Designing a minibinder against a Holliday junction resolvase

The target was a Holliday junction resolvase from Desulfuromonadia, an enzyme of the kind that cuts four-way DNA junctions.

Target sequence: MSTEMTHAELIQIAERWLLGSKGCSFAFTELKAITHSGEIPDAIGWKSDYTILVECKATRADFLSDKNKKFRKNPHLGMGTFRFYLCPQGVIEPQDLPEKWGLVIVGKKGKPRQVVGPNGNCWSRNSAFCHQQKNLRSETQMMASALRRLHLRGVLPLIYDNPFDSTEERSAASR

Starting binder: MKYVFELIKNLSLSVQWNILIDLDDDFEDFLEEKVKSGELTEEQAAQKLQIVSNEIDDYIASQ

Here is the predicted structure of the unmutated complex.
């Protein structure tokens, strides 16, 4: 029995990549929100003024079917300021990438490595990988959906607590 | 790692990536065995791995 990475495992890797290596403030994974585009990103992370979208592809067939989606054929309808495919070795080749898309390859130990995309401090509107037009309406709707879920659970008011206290933040700052 | 990069630089990008990703993963496995044997501490192994991983990242970014 071969051990192949599942889509769910790839999504967990994508979330860690977004939060750790890319330094996103937070990320959503498969958040099913009603949005204008209907896109449900496998993972999407927020930096201060841009988003990083990750689409996880466990197989080449899954990758090829993705290219036919409405918001892939019309990139301005898609979410994500920067957009990446994330896949095991051998699933996606560099020549397969749509314009402006990056690539993260996952090795046999589950370690993600960006092989195509902006480097270092080149994550700006001037980047060749920046989608100048994106579906901001859908990103806004997704964010609002997430906040509404927190509101319904009675925890939205926590946003007024001091989130930047260090290791003793909640115990010391009972408010 | 300069010698490895010189040897592979004229191969296709996909082949270069596969070689480097496999090398990084295999080196990690090697280091884990050295920790199990007591030849290295976990900290020493992590430091060695980070050096190699960073050199690979820098090489890929330079392409």
């Amino acid at each position: 029995m071969s051990t192949e990475m599942t889509h769910a495992e790839l999504i967990q890797i994508a979330e860690r990549w977004l939060l750790g290596s890319k330094g996103c403030s937070f990320a959503f994974t498969e958040l099913k929100a009603i949005t204008h585009s209907g896109e449900i990103p496998d993972a999407i992370g927020w930096k201060s003024d841009y988003t990083i979208l990750v689409e996880c592809k466990a197989t080449r067939a899954d990758f090829l079917s993705d290219k036919n989606k409405k918001f892939r054929k019309n990139p301005h309808l898609g979410m994500g300021t920067f957009r990446f495919y994330l896949c095991p070795q051998g699933v996606i080749e560099p020549q397969d990438l749509p314009e402006k898309w990056g690539l993260v390859i996952v090795g046999k130990k589950g370690k993600p490595r960006q092989v195509v995309g902006p480097n270092g401090n080149c994550w700006s509107r001037n980047s060749a990988f920046c989608h100048q037009q994106k579906n901001l309406r859908s990103e806004t709707q997704m964010m609002a959906s997430a906040l509404r879920r927190l509101h319904l659970r009675g925890v939205l008011p926590l946003i007024y607590d001091n989130p930047f206290d260090s290791t003793e933040e909640r115990s010391a700052a009972s408010r | 790692m300069k010698y490895v990069f010189e040897l592979i630089k004229n191969l296709s990008l996909s082949v270069q990536w596969n070689i480097l990703i496999d090398l990084d993963d295999d080196f990690e496995d090697f280091l884990e065995e050295k920790v199990k044997s007591g030849e290295l501490t976990e900290e020493q192994a992590a430091q060695k791995l980070q050096i190699v991983s960073n050199e690979i990242d820098d090489y890929i970014a330079s392409q």

The site combined a hydrophobic patch (Pro94, Ile105, Val115), a polar edge (Gln89, Glu93, Gln95) and a basic stretch (Lys108, Lys109, Lys111, Arg113). The helical binder had 63 residues, so higher numbers always denote the target. Nothing was measured in a lab: structures and outcomes alike came from a prediction model.

Round 1. W17V, N18H and E28D together ranked higher than the start and became the working design. On binder helix 2, Trp17 had covered Pro94, Leu103, Ile105, Val115 and Val116, whereas Val17 touched only Val115. Asn18 had hydrogen-bonded to Gln89; His18 packed against and bonded to both Gln89 and Glu93. Asp28 stayed against Lys109 but lost the salt bridge to Lys111, which gained a hydrogen bond from binder Ser53. Binder Leu13 now met Pro94. Better polar contacts may have outweighed the lost bulk, though no edit was isolated.

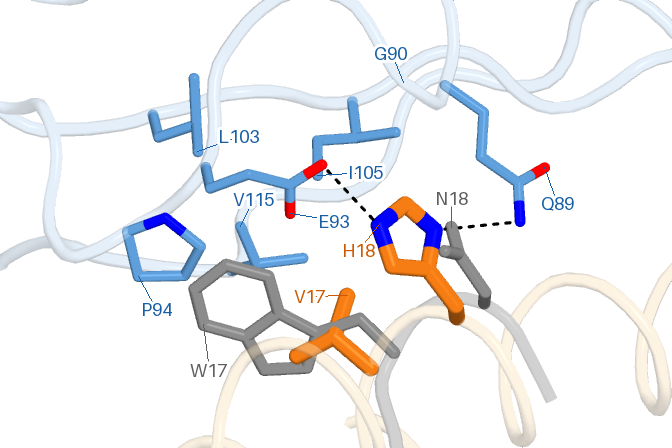
W17V and N18H near Gln89, Glu93 and Val115, with old side chains gray, new ones orange and target residues blue. Throughout, dashed lines are the polar contacts of just the one model drawn; the text follows the consensus of the predictions, so the two can differ.

Round 2. H18N, D22E and D28E gave a large predicted loss. Asn18 only grazed Gln89 and Glu93, and Glu22 lost the hydrogen bond Asp22 had made to Gln89. Glu28 still lay against Lys109, so the weakened polar edge was the likelier cause.

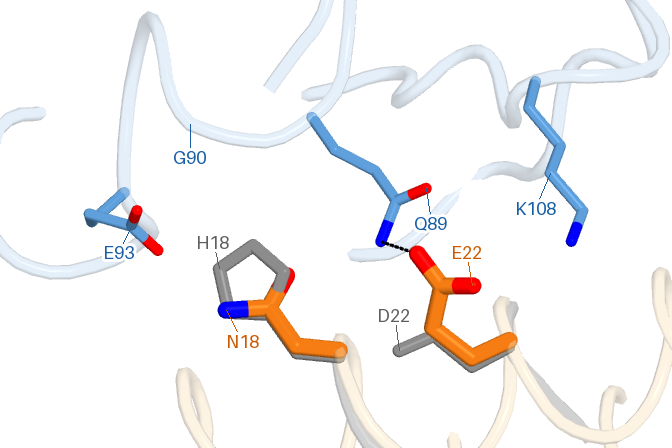
H18N and D22E near Gln89 and Glu93.

Round 3. V4I, I21F and D28E ranked far lower, and the model could not place the binder reliably. Val4, in helix 1, had made no steady contact, but Ile21 had nestled against Gln89 and Ile105, where an aromatic ring may have been too bulky.

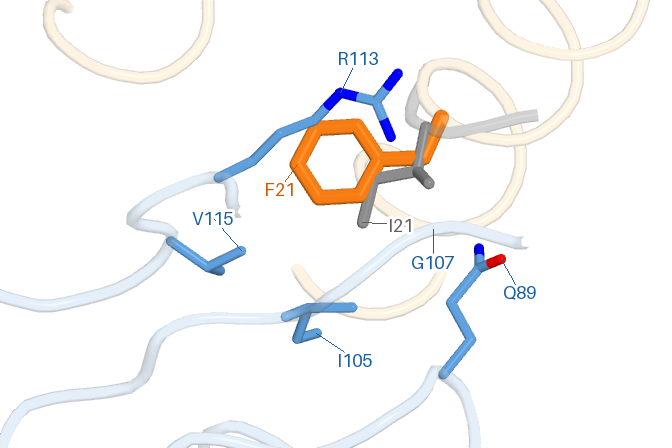
I21F near Gln89 and Ile105.

Round 4. H18N with D25E came out far behind in the prediction. Asp25 had touched Lys109 and bonded to the backbone of Lys108. The longer Glu25 added Gly107, the Lys109 backbone and a salt bridge to Lys108. Asn18, however, again scarcely reached Gln89 and Glu93, which may have mattered more.

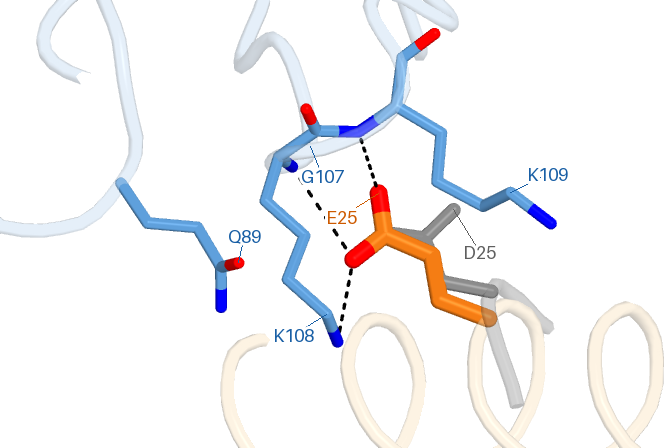
D25E near Gly107, Lys108 and Lys109.

Round 5. H18F with D28E was much less likely to bind, by the model, which found no dependable arrangement. Phenylalanine retains a ring but lacks histidine's hydrogen-bonding nitrogens, a plausible mismatch for Gln89 and Glu93.

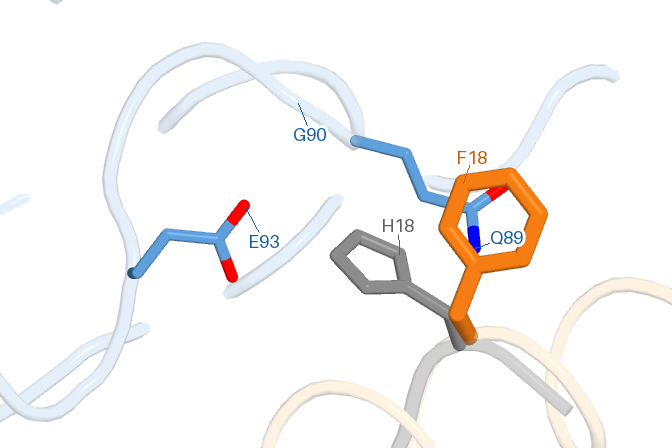
H18F near Gln89 and Glu93.

Round 6. I56L and I60Y, in helix 3, brought a large predicted loss and left the binder's placement uncertain. Ile56 had rested on Arg113 and Ile60 on Val115. Different branching or added bulk may have spoiled that fit.

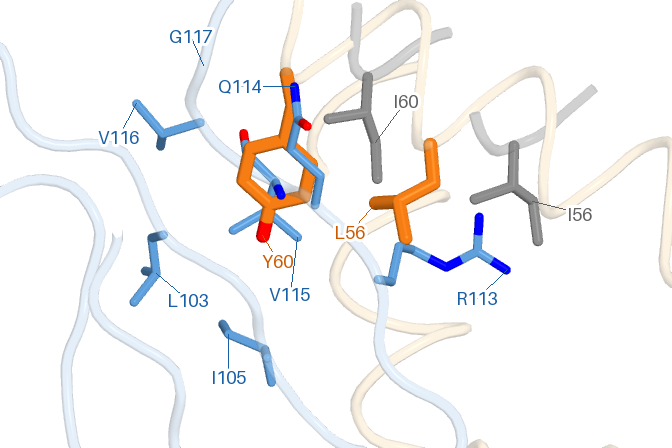
I56L and I60Y near Arg113 and Val115, with the variant laid onto the earlier design's pose.

Round 7. H18N, D25E and V52F ranked far lower. Asn18 bonded to Gln89 but not Glu93, while Glu25 again spread across Gly107, Lys108 and Lys109. Binder position 52 made no steady contact before or after. Adding V52F thus did not rescue the edits of round 4.

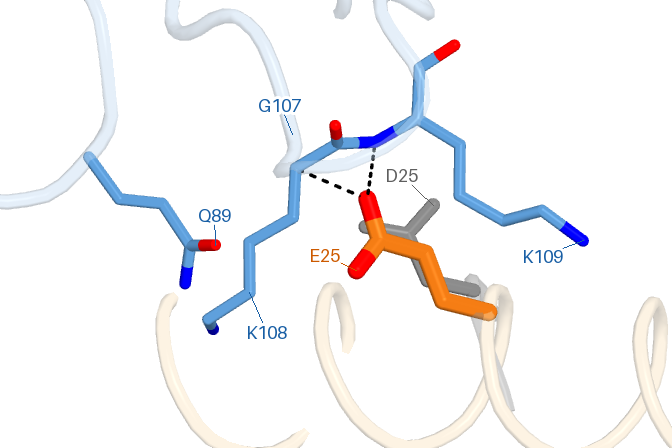
D25E beside Gly107, Lys108 and Lys109.

Round 8. L13Y, I21L and D28Q fell far behind in the prediction. Tyr13 kept Pro94 and added a hydrogen bond to the Val115 backbone, Leu21 kept Gln89 and Ile105, and Gln28 kept Lys109. These contacts did not explain the loss, though Gln28 removed a negative charge beside a lysine.

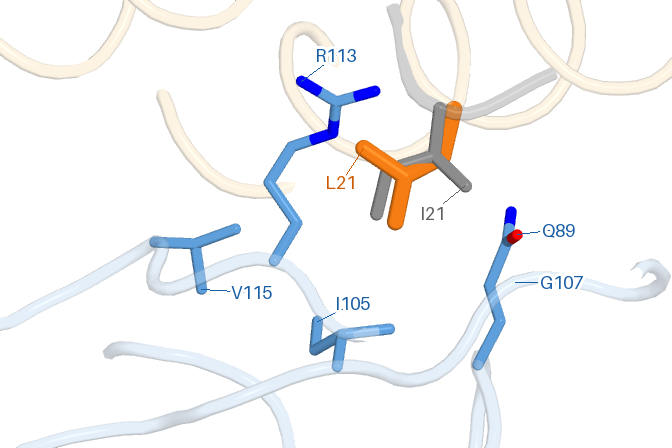
I21L near Gln89 and Ile105.

Round 9. V17S, D29E and I60F gave a predicted loss. Ser17 and Phe60 both still touched Val115, although serine offers little hydrophobic surface. Asp29 had formed a salt bridge with Lys109, whereas Glu29 merely brushed Lys108, so the same charge did not guarantee the same pairing.

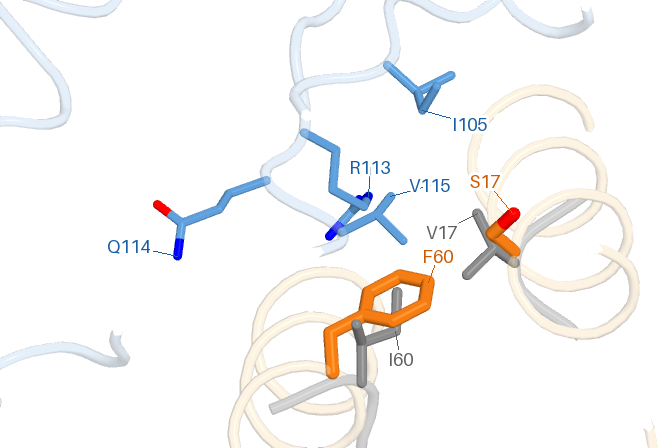
V17S and I60F near Ile105 and Val115.

Round 10. L13F with V52F came out ahead in the prediction and became the working design. Phe13 lay on Pro94 as Leu13 had, and aromatic rings often stack well on proline. Phe52 made no steady target contact but might have improved the binder's own packing. Neither edit could be credited alone.

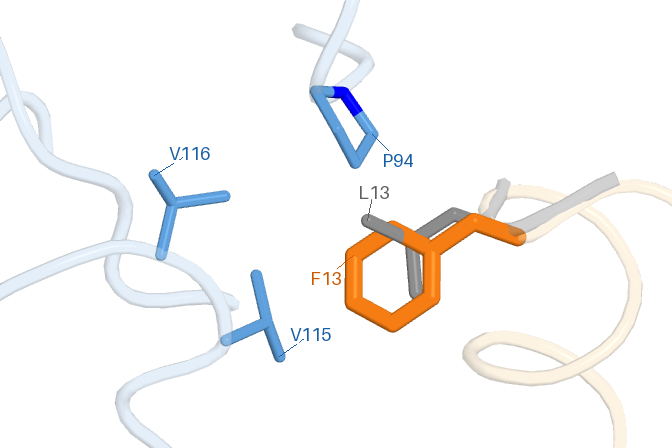
L13F near Pro94, Val115 and Val116.

Round 11. D24E with D26K ranked far lower. Asp24 had formed salt bridges to Lys111 and Arg113; Glu24 kept only the latter. Lys26 gave up Asp26's bridge to Lys108, and neighbouring contacts loosened. A positive charge was probably unwelcome beside this basic loop.

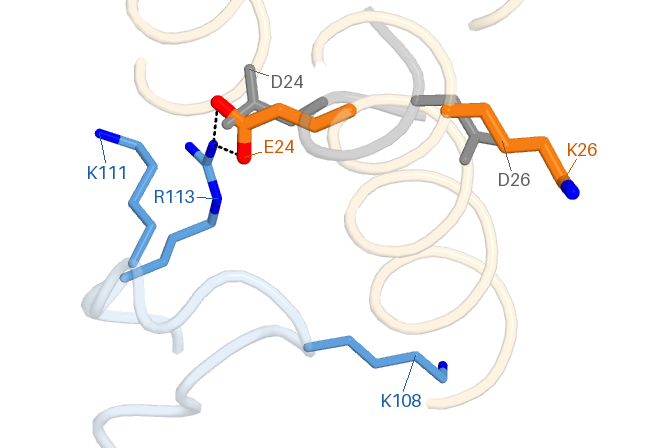
D24E and D26K near Lys108, Lys111 and Arg113.

Round 12. F13Q, S14G and D29S made binding much less likely, by the model. Gln13 still touched Pro94, but without a ring. Gly14 lost Ser14's hydrogen bond to Gln95 and may have destabilized the helix, while Ser29 could not keep the salt bridge to Lys109.

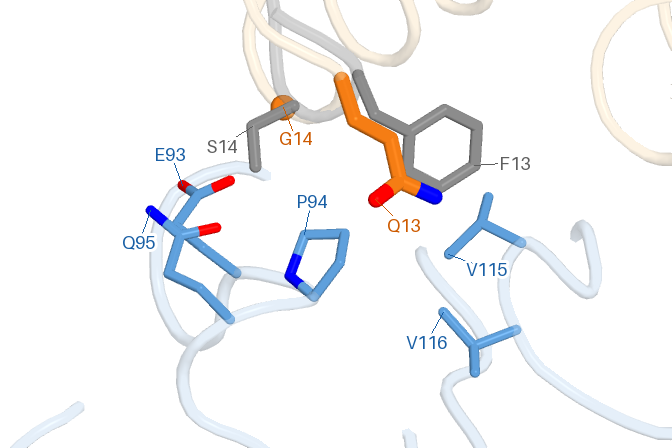
F13Q and S14G near Glu93, Pro94 and Gln95.

Round 13. L7E, F13L and D25E ranked lower. Binder position 7 stayed clear of the target, and Leu13 still met Pro94. Glu25 reached further along the loop and Asp28 gained a bridge to Lys109, but Asp26 lost its bridge to Lys108. The result fitted a preference for Phe13 without isolating it.

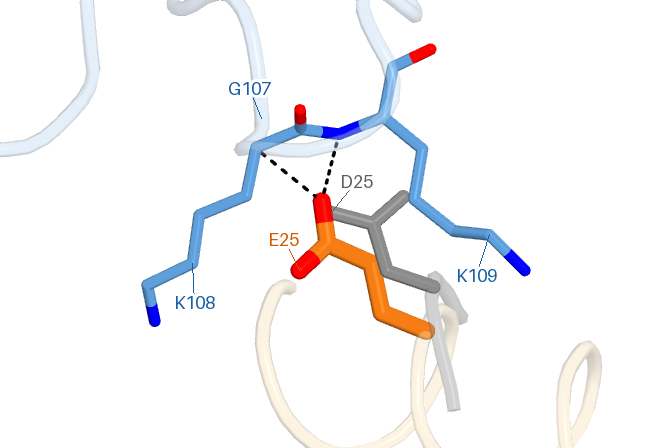
D25E near Gly107, Lys108 and Lys109.

Round 14. M1P with E55A left the ranking about level, and the working design was kept. Neither binder position made steady target contact before or after, which probably explained the tolerance.

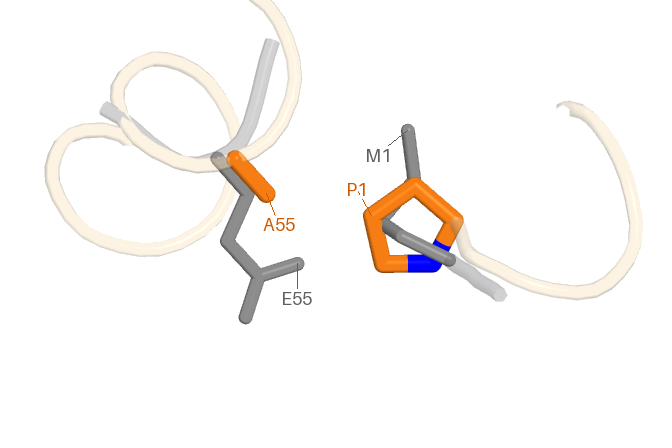
M1P and E55A, with no target residue close enough to draw.

Round 15. I21N, D22N and A61K produced a large predicted loss. Asn21 traded packing on Gln89 and Ile105 for hydrogen bonds to Gln89 and Arg113, and Asn22 lost hold of Gln89. Lys61 came to rest on Asn119, which Ala61 had only grazed. The new contacts apparently could not replace the old.

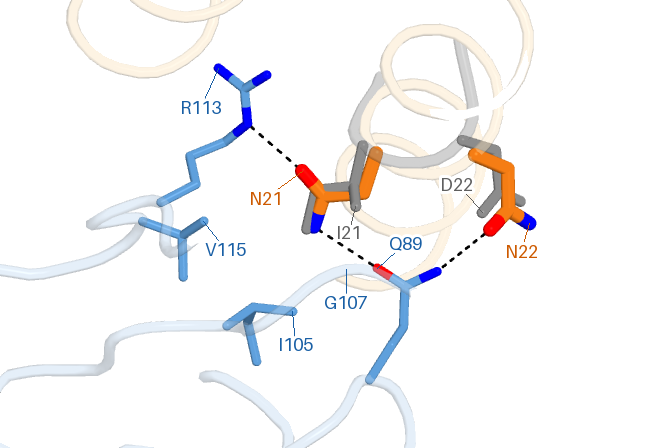
I21N and D22N near Gln89, Ile105 and Arg113.

Round 16. F13S, I21L and D57R came out far behind, with no trustworthy complex predicted. The edits removed the ring from Pro94, reshaped the side chain facing Ile105, and replaced Asp57's salt bridge to Arg113 with a like charge. Any of these could have contributed.

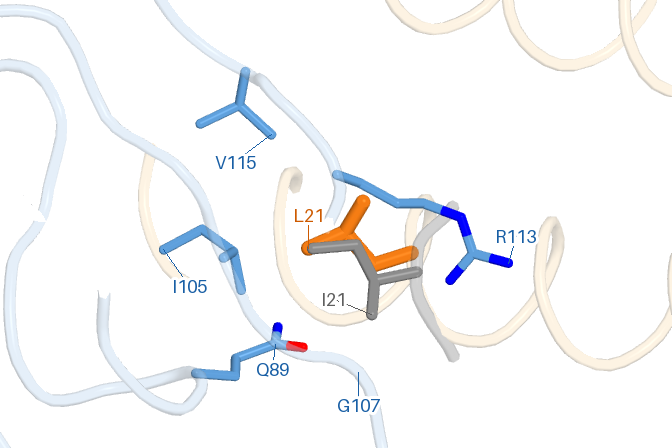
I21L near Gln89, Ile105 and Arg113.

Round 17. F13P with S53D ranked far lower. Asp53 exchanged Ser53's hydrogen bonds to Lys111 and the Arg113 backbone for salt bridges to both residues. Pro13, however, lost Pro94 and may have distorted helix 2, masking any benefit.

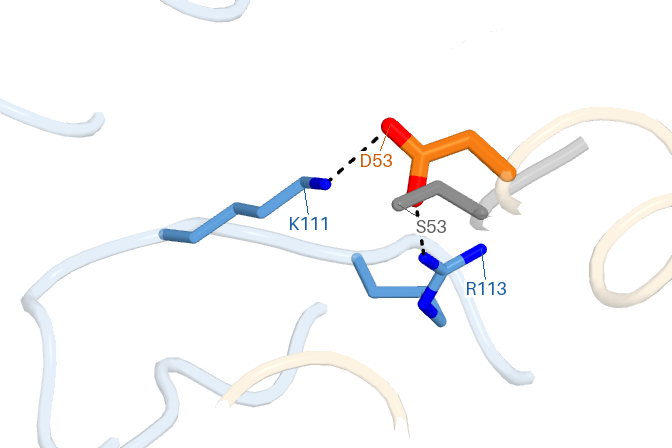
S53D near Lys111 and Arg113.

Round 18. I21V, D22S and D25N were much less likely to bind, by the model, and the binder shifted to a different pose. Val21 left Gln89 and Ile105 for the target's Gly38, Asn25 left the lysine loop for the backbone of the target's His36, and Ser22 lost Gln89. Less bulk and less negative charge may together have unseated helix 2.

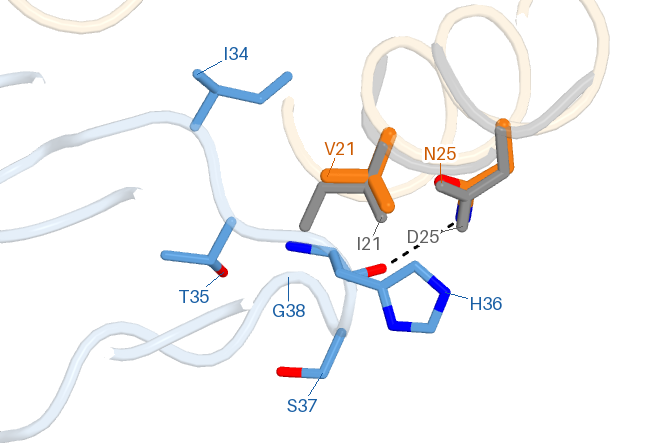
I21V and D25N near the target's His36 and Gly38, with the old binder laid onto the new pose.

The best design was that of round 10, carrying L13F, W17V, N18H, E28D and V52F. It ranked far higher than the start, with a confidently predicted interface.

Final binder: MKYVFELIKNLSFSVQVHILIDLDDDFDDFLEEKVKSGELTEEQAAQKLQIFSNEIDDYIASQ

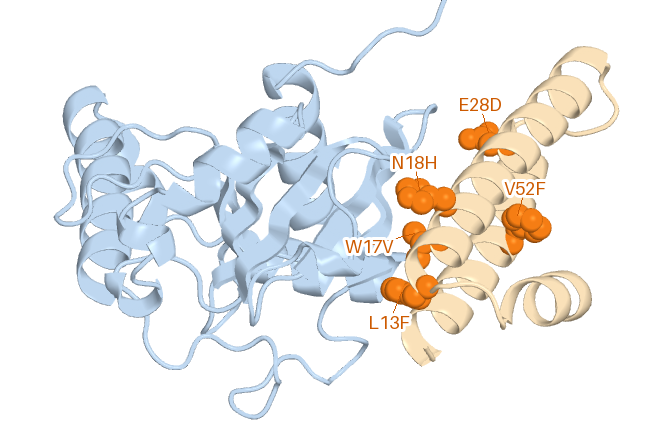
The final complex, with the target pale blue, the binder pale orange and side chains differing from the start as orange spheres.

Because edits came in groups, preferences at single positions remained inferences. On the hydrophobic patch, the predictions favored an aromatic Phe13 on Pro94, Ile21 against Ile105, and compact Val17 and Ile60 on Val115, with Ile56 on Arg113. At the polar edge, they favored hydrogen-bonding side chains: His18 spanning Gln89 and Glu93, Asp22 on Gln89 and Ser14 on Gln95. Along the basic stretch, they favored acids, mostly short ones: Asp24, Asp25, Asp26, Asp28, Asp29, Glu32 and Asp57, assisted by Ser53.

The predictions disfavored designs that replaced His18 or Ile21, put a polar residue or proline at binder position 13, enlarged position 60, or lengthened, neutralized or reversed the aspartates. Extra hydrogen bonds or salt bridges did not make up for such changes.